# A nanobody against a TfoX N-terminal domain

The surface covered by the binder spanned several strands, their adjoining loops and a helical flank of the target, a bacterial TfoX N-terminal domain-containing protein. All structures and binding effects described here were inferred by computation, and none was observed in an experiment.

Target sequence: MEGQTDVEEKKMFGGLCFMVNGKMCVCVRTDEIMCRLDPETFESILSKKKARPMIHNGHLMKGFVFVNEEDIKTKKEMEYWIQLSLEYNKKAPSTKKKAKKTSQKKPGKK

Starting nanobody (VHH), 114 residues: QVQLVESGGGLVQAGGSLRLSCAASGSISSFKVMGWYRQAPGKQRELVAAIIMYSFKFYADSVKGRFTLSRDNAKNTVYLQMNSLKPEDTAVYYCNVFSGEPYWGQGTQVTVSS

Residues are numbered sequentially along each chain, without an antibody numbering scheme. Substitutions always refer to the binder, and each mutant was built on the running best and compared with it. The starting design could not be placed on the target with confidence.

## CDR2 and CDR3 against the helices and strands

Given Y54R in CDR2, the model expected essentially unaltered binding. R54 formed a salt bridge with the target's E69, but the parent's uncertain pose allowed no comparison of contacts. The starting design remained the running best.

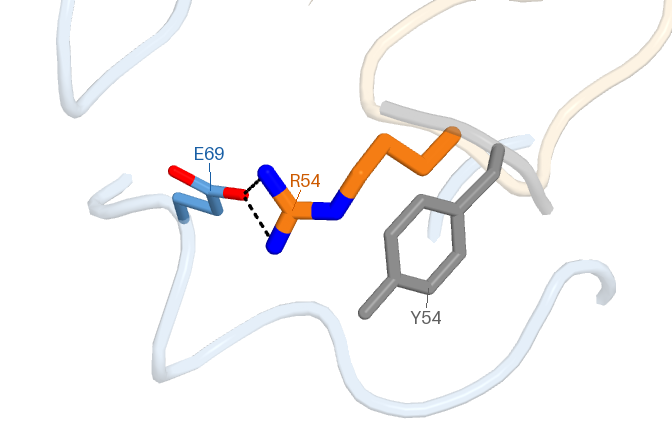
Y54R by target E69, with the old binder laid onto the new pose, the old side chain gray, the new one orange and the target blue. Here and below, any dashes link polar atoms that lie close in one sampled model; the text counts only contacts that most of the models share.

Introducing F56Y into CDR2 increased the predicted affinity. The complex now had a credible pose, with Y56 lying against M78, E79 and I82 of a target helix. Tyrosine's ring and hydroxyl may have suited this partly nonpolar, partly charged surface. The mutant became the running best.

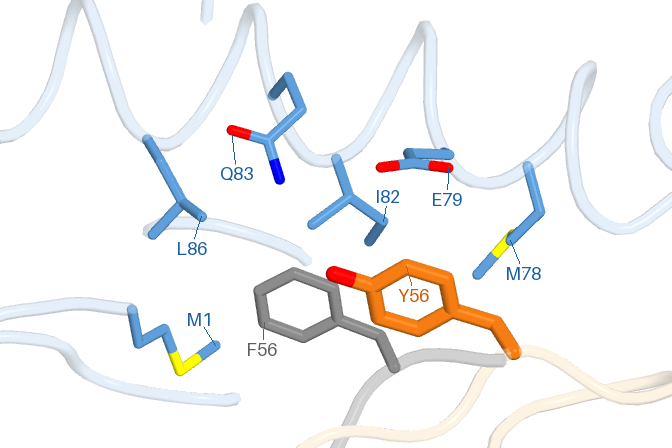
F56Y with target M78, E79 and I82.

F98W in CDR3 likely disfavored complex formation. The larger ring kept phenylalanine's contacts with target G15 and L16 and reached V28 and R29. Binder Y56 also gained a hydrogen bond to target Q83, and binder F58 met target L86. These gains did not explain the decline, and the substitution was set aside.

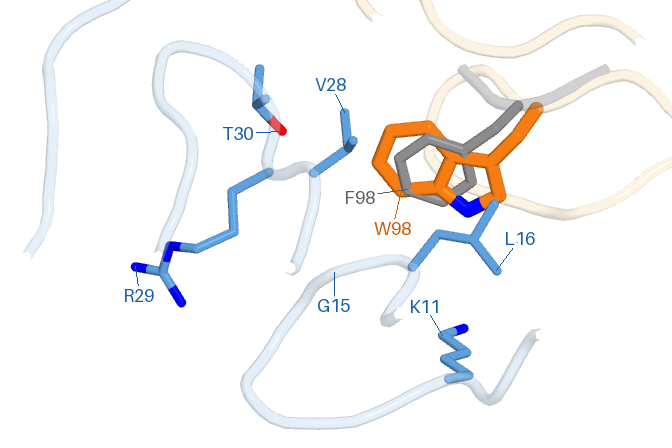
F98W with target G15, L16, V28 and R29.

Swapped into the running best, Y54D/Y56G greatly impaired predicted binding. Y54 had only grazed target E69, while Y56 had covered M78, E79 and I82; the mutant had no reliable pose. Removing a ring from the helix and placing an acid near a glutamate could each have contributed.

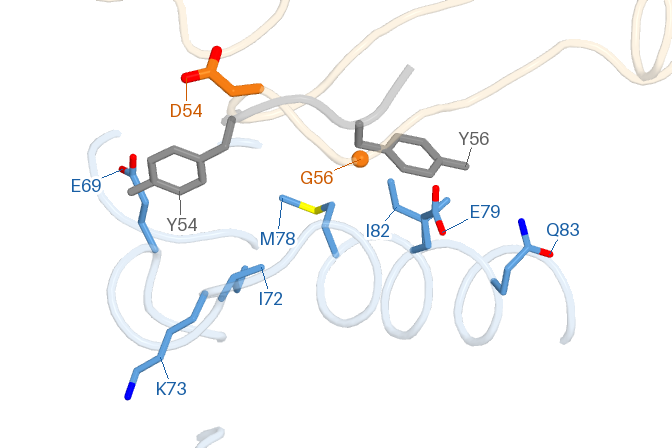
Y54D/Y56G with target E69, M78, E79 and I82.

Given S55D/F98W, in CDR2 and CDR3, the model expected much improved binding. S55 had brushed target K75, whereas D55 held no stable contact, and W98 again extended to V28 and R29. The pose shifted: binder L47, A50 and I52 gained target D6, F18 and V28, respectively, while binder V33 lost F18 and Y37 lost E9. Since F98W alone had scored as a setback, D55 made the difference in this background, perhaps through long-range attraction to target lysines or an effect on loop shape. Both substitutions were carried forward.

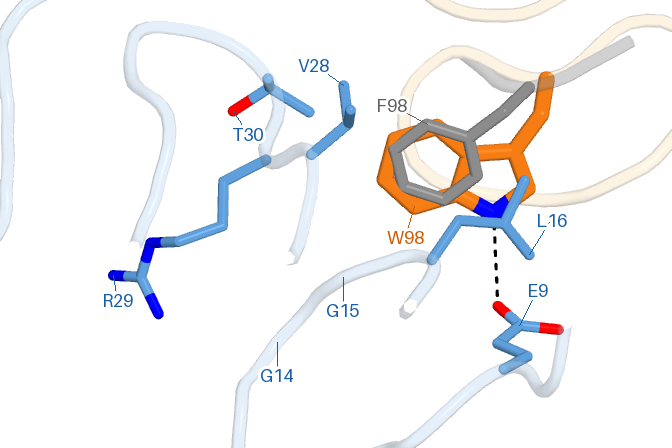
F98W with target G15, L16, V28 and R29.

## CDR1 and its neighbors over the strands

Introducing V33A/G100I, in CDR1 and CDR3, sharply decreased the predicted affinity. V33 had rested on target L16 and V28, but alanine only skimmed L16 and F18. Position 100 traded faint contacts with target E9 and T30 for one with K11, and the pose moved. Lost nonpolar packing was a plausible cause, though so was the loss of glycine's flexibility.

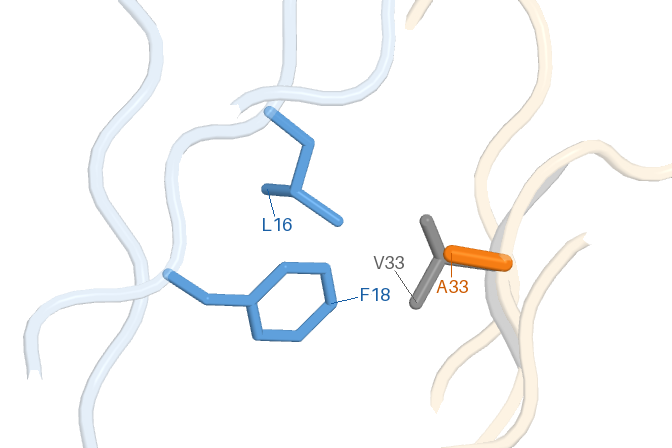
V33A with target L16 and F18, the old binder laid onto the new pose.

A50V in CDR2 likely disfavored complex formation strongly. Alanine's methyl group had sat against target F18, and with valine no dependable pose emerged. The space beside that ring was probably too tight for a branched side chain.

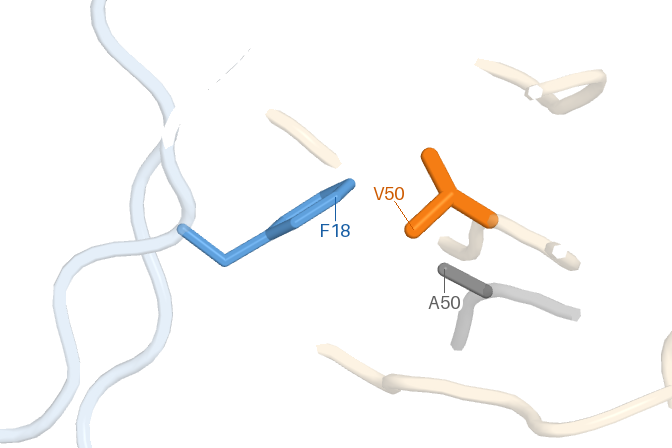
A50V with target F18.

Swapped into the running best, S99H in CDR3 did little to alter predicted binding. Serine and histidine both lay at the fringe of target T30, suggesting a position with room to spare. S99 was retained.

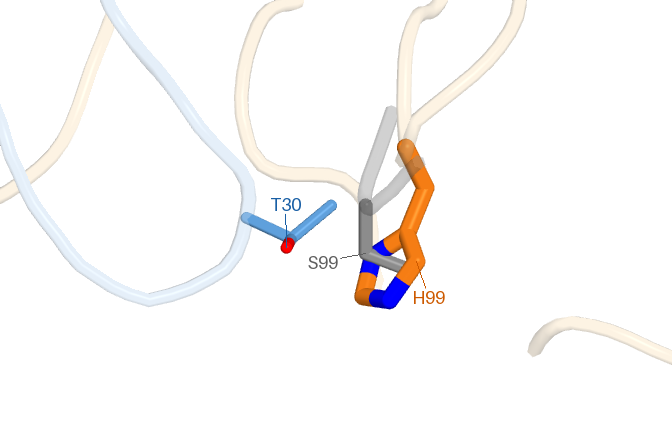
S99H with target T30.

Given K32N/V33L in CDR1, the model expected greatly diminished binding. K32 had lain against target T30, hydrogen-bonded to its backbone and formed a salt bridge with E69, while V33 had met L16 and V28. The mutant could not be placed reliably. Asparagine lacked lysine's charge and reach, and leucine may have crowded the strands, but their effects were not separated.

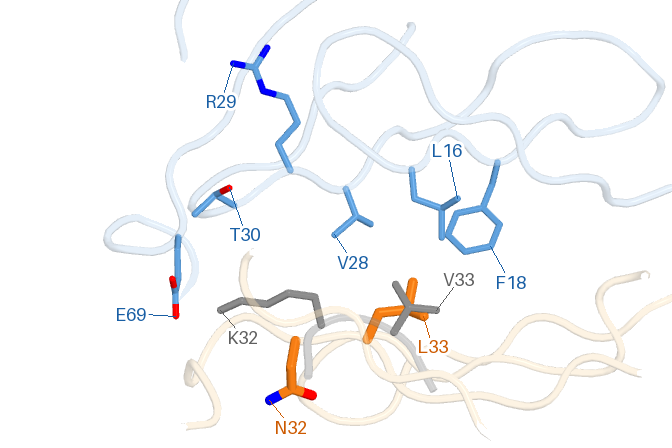
K32N/V33L with target L16, V28, T30 and E69.

Introducing V33M/Y59L, in CDR1 and CDR2, markedly decreased the predicted affinity. M33 kept target L16 but lost V28, and L59 gave up tyrosine's glancing contact with T5. Valine's compact shape seemed to suit this site, although every replacement for it had come with a second substitution.

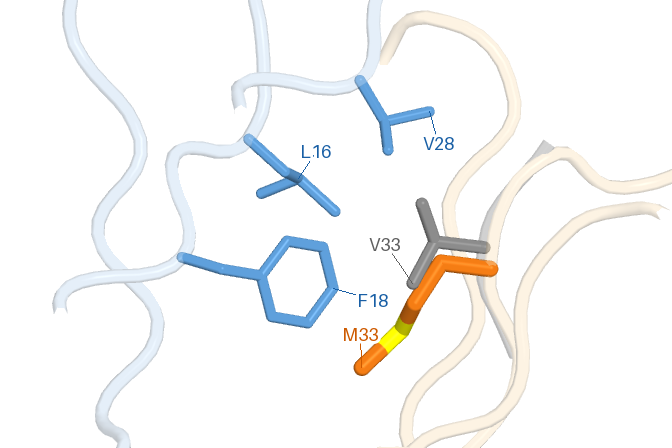
V33M with target L16, F18 and V28.

## The aromatic side chains of CDR2

Y56F/G100Y likely disfavored complex formation. In a shifted pose, F56 added target K75 and M78 to tyrosine's contacts with E79 and I82, while Y100 only grazed T30. Binder L47 and F58 lost target D6 and T5, though other contacts formed. The result agreed with the earlier preference for tyrosine at 56, but the bulk at 100 could also have been responsible.

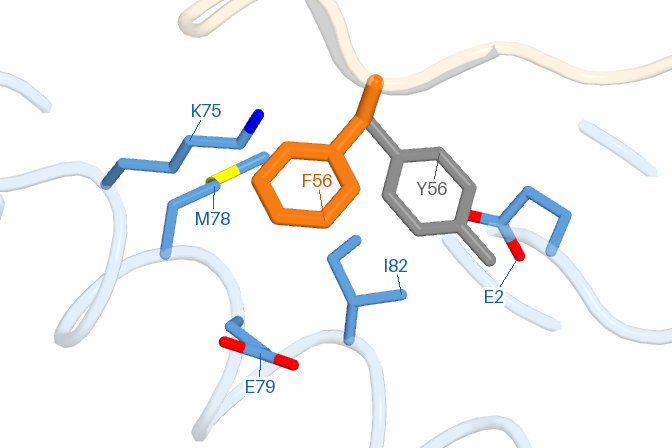
Y56F with target K75, M78, E79 and I82, the old binder laid onto the new pose.

Swapped into the running best, Y54Q/Y56P severely impaired predicted binding. By this stage Y54 lay along target I72 through K75 and hydrogen-bonded to the backbone of I72 and K73. Glutamine kept only the bond to I72 and leaned on T74 and M78. P56 exchanged target E79 for M78 while keeping I82, and the pose moved. Both rings were gone, and proline may also have strained the loop.

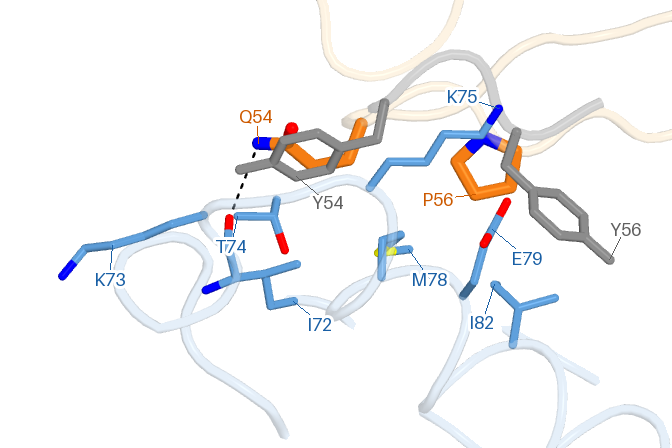
Y54Q/Y56P with target I72 through K75, M78, E79 and I82.

Given F58L, the model expected much weaker binding. Phenylalanine had spanned target T5 and F18, but leucine reached only F18. Binder L47 also lost target D6, although M53 gained I33. A broad, flat ring apparently filled this site better than a branched chain.

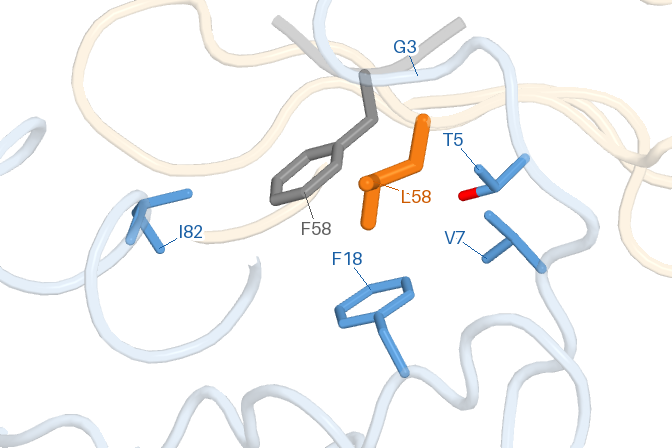
F58L with target T5 and F18.

Introducing F58M decreased the predicted affinity, though less steeply. Methionine likewise held target F18 and missed T5, and binder L47 again lost D6. Its flexibility may have made it a closer stand-in for the ring, but F58 stayed.

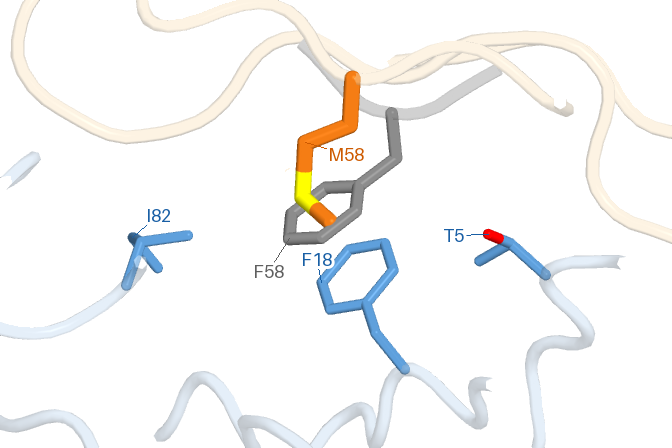
F58M with target T5 and F18.

Y54N/Y59G likely disfavored complex formation by a wide margin. N54 kept the backbone hydrogen bond to target I72 but lost the one to K73 and all of tyrosine's packing. G59 lost a faint contact with target T5. New contacts elsewhere, including a salt bridge from binder K32 to target D31, did not compensate. Asparagine was probably too small to cover this surface, though glycine may also have loosened the binder.

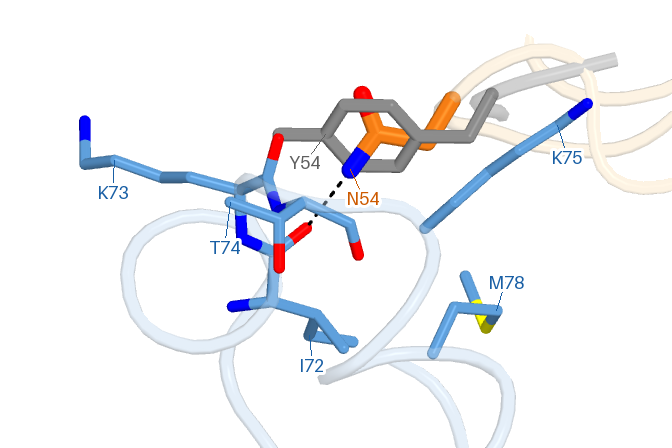
Y54N with target I72, K73, T74 and K75.

## CDR3 and CDR2 across the strands and helix

Swapped into the running best, P102R in CDR3 greatly boosted predicted binding. Proline had scarcely reached target E9, whereas arginine formed a salt bridge with it and lay against L16. Binder Y37 regained its hydrogen bond to E9 and V33 returned to F18, while binder L47, Y56 and F58 lost target D6, E79 and T5, respectively. A long side chain with a positive tip plausibly suited an acid next to a nonpolar patch. This mutant became the running best.

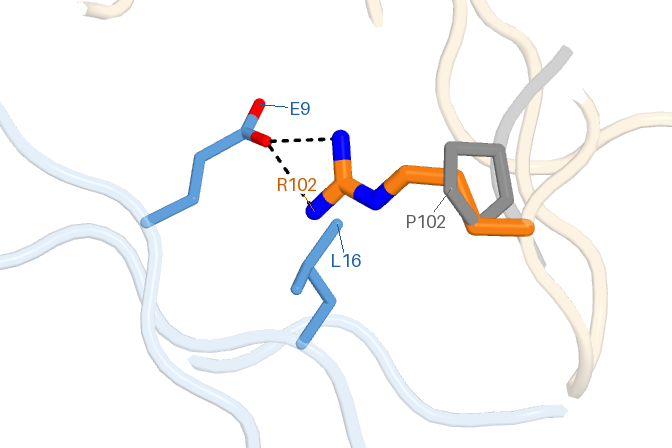
P102R with target E9 and L16.

Given Y56N in CDR2, the model expected greatly diminished binding. Both side chains touched target I82, so the contacts alone did not explain the drop. A small polar amide presumably shielded the isoleucine less well than a ring.

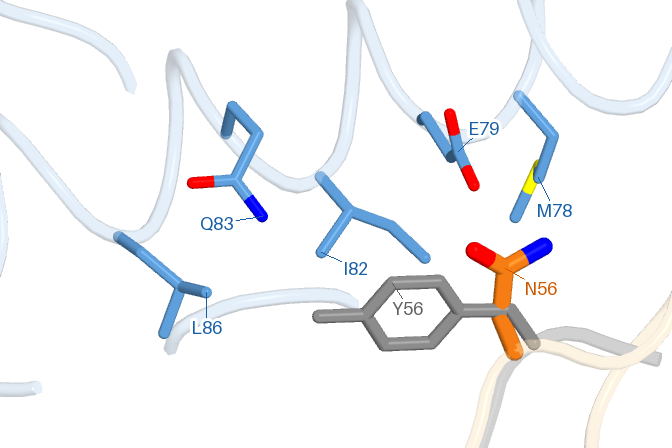
Y56N with target I82 and its neighbors M78, E79, Q83 and L86.

Introducing I52L into CDR2 left the predicted affinity about the same. Both isomers met target F18, V28 and M78, suggesting tolerance for either shape. Binder Y56 and F58 gained target E79 and V26, while binder K32 lost its packing against T30. I52 was retained.

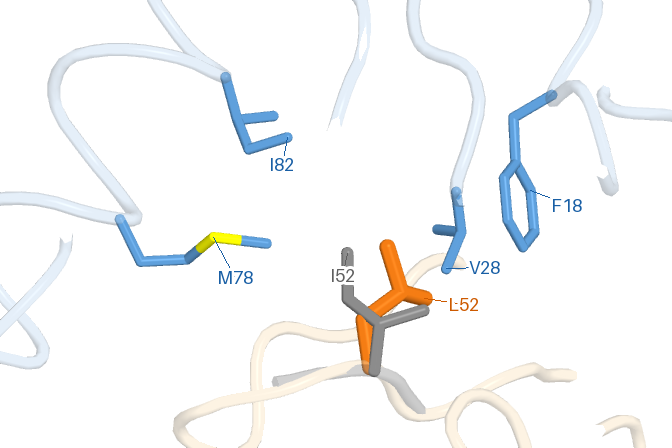
I52L with target F18, V28 and M78.

## What the surface asked of a binder

The best design overall carried S55D/F56Y/F98W/P102R. It had a confidently modelled interface and was predicted to bind far better than the start.

Final sequence: QVQLVESGGGLVQAGGSLRLSCAASGSISSFKVMGWYRQAPGKQRELVAAIIMYDYKFYADSVKGRFTLSRDNAKNTVYLQMNSLKPEDTAVYYCNVWSGERYWGQGTQVTVSS

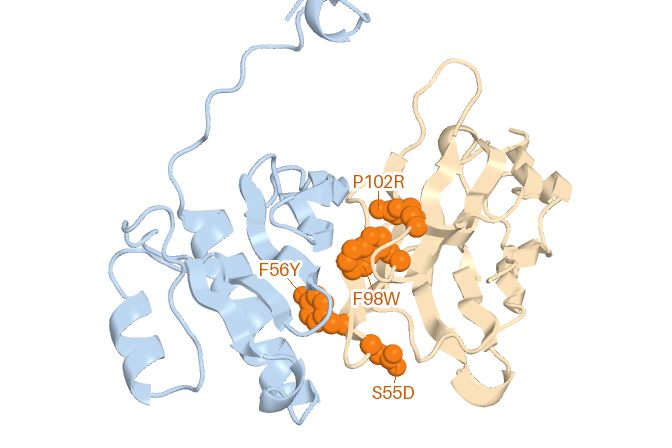
The final complex, with the target pale blue, the binder pale orange and the side chains that differ from the start as orange spheres.

The predictions favored a closely fitted nonpolar center over target L16, F18, V28 and M78. On the binder, that meant compact V33, small A50, isoleucine or leucine at 52 and a ring at 58. W98 covered target G15, L16, V28 and R29, but was favored only together with D55. Tyrosines were preferred at 54, along target I72 through K75, and at 56, against I82.

Around this center, the predictions favored positive side chains facing the target's acids: K32 at E69, and R102 at E9, which binder Y37 also hydrogen-bonded. They argued against enlarging A50, removing the ring at 58 or putting a small polar residue at 56. With less certainty, because the substitutions came in pairs, they also disfavored replacing K32 or V33, shrinking Y54, and changing Y59 or G100.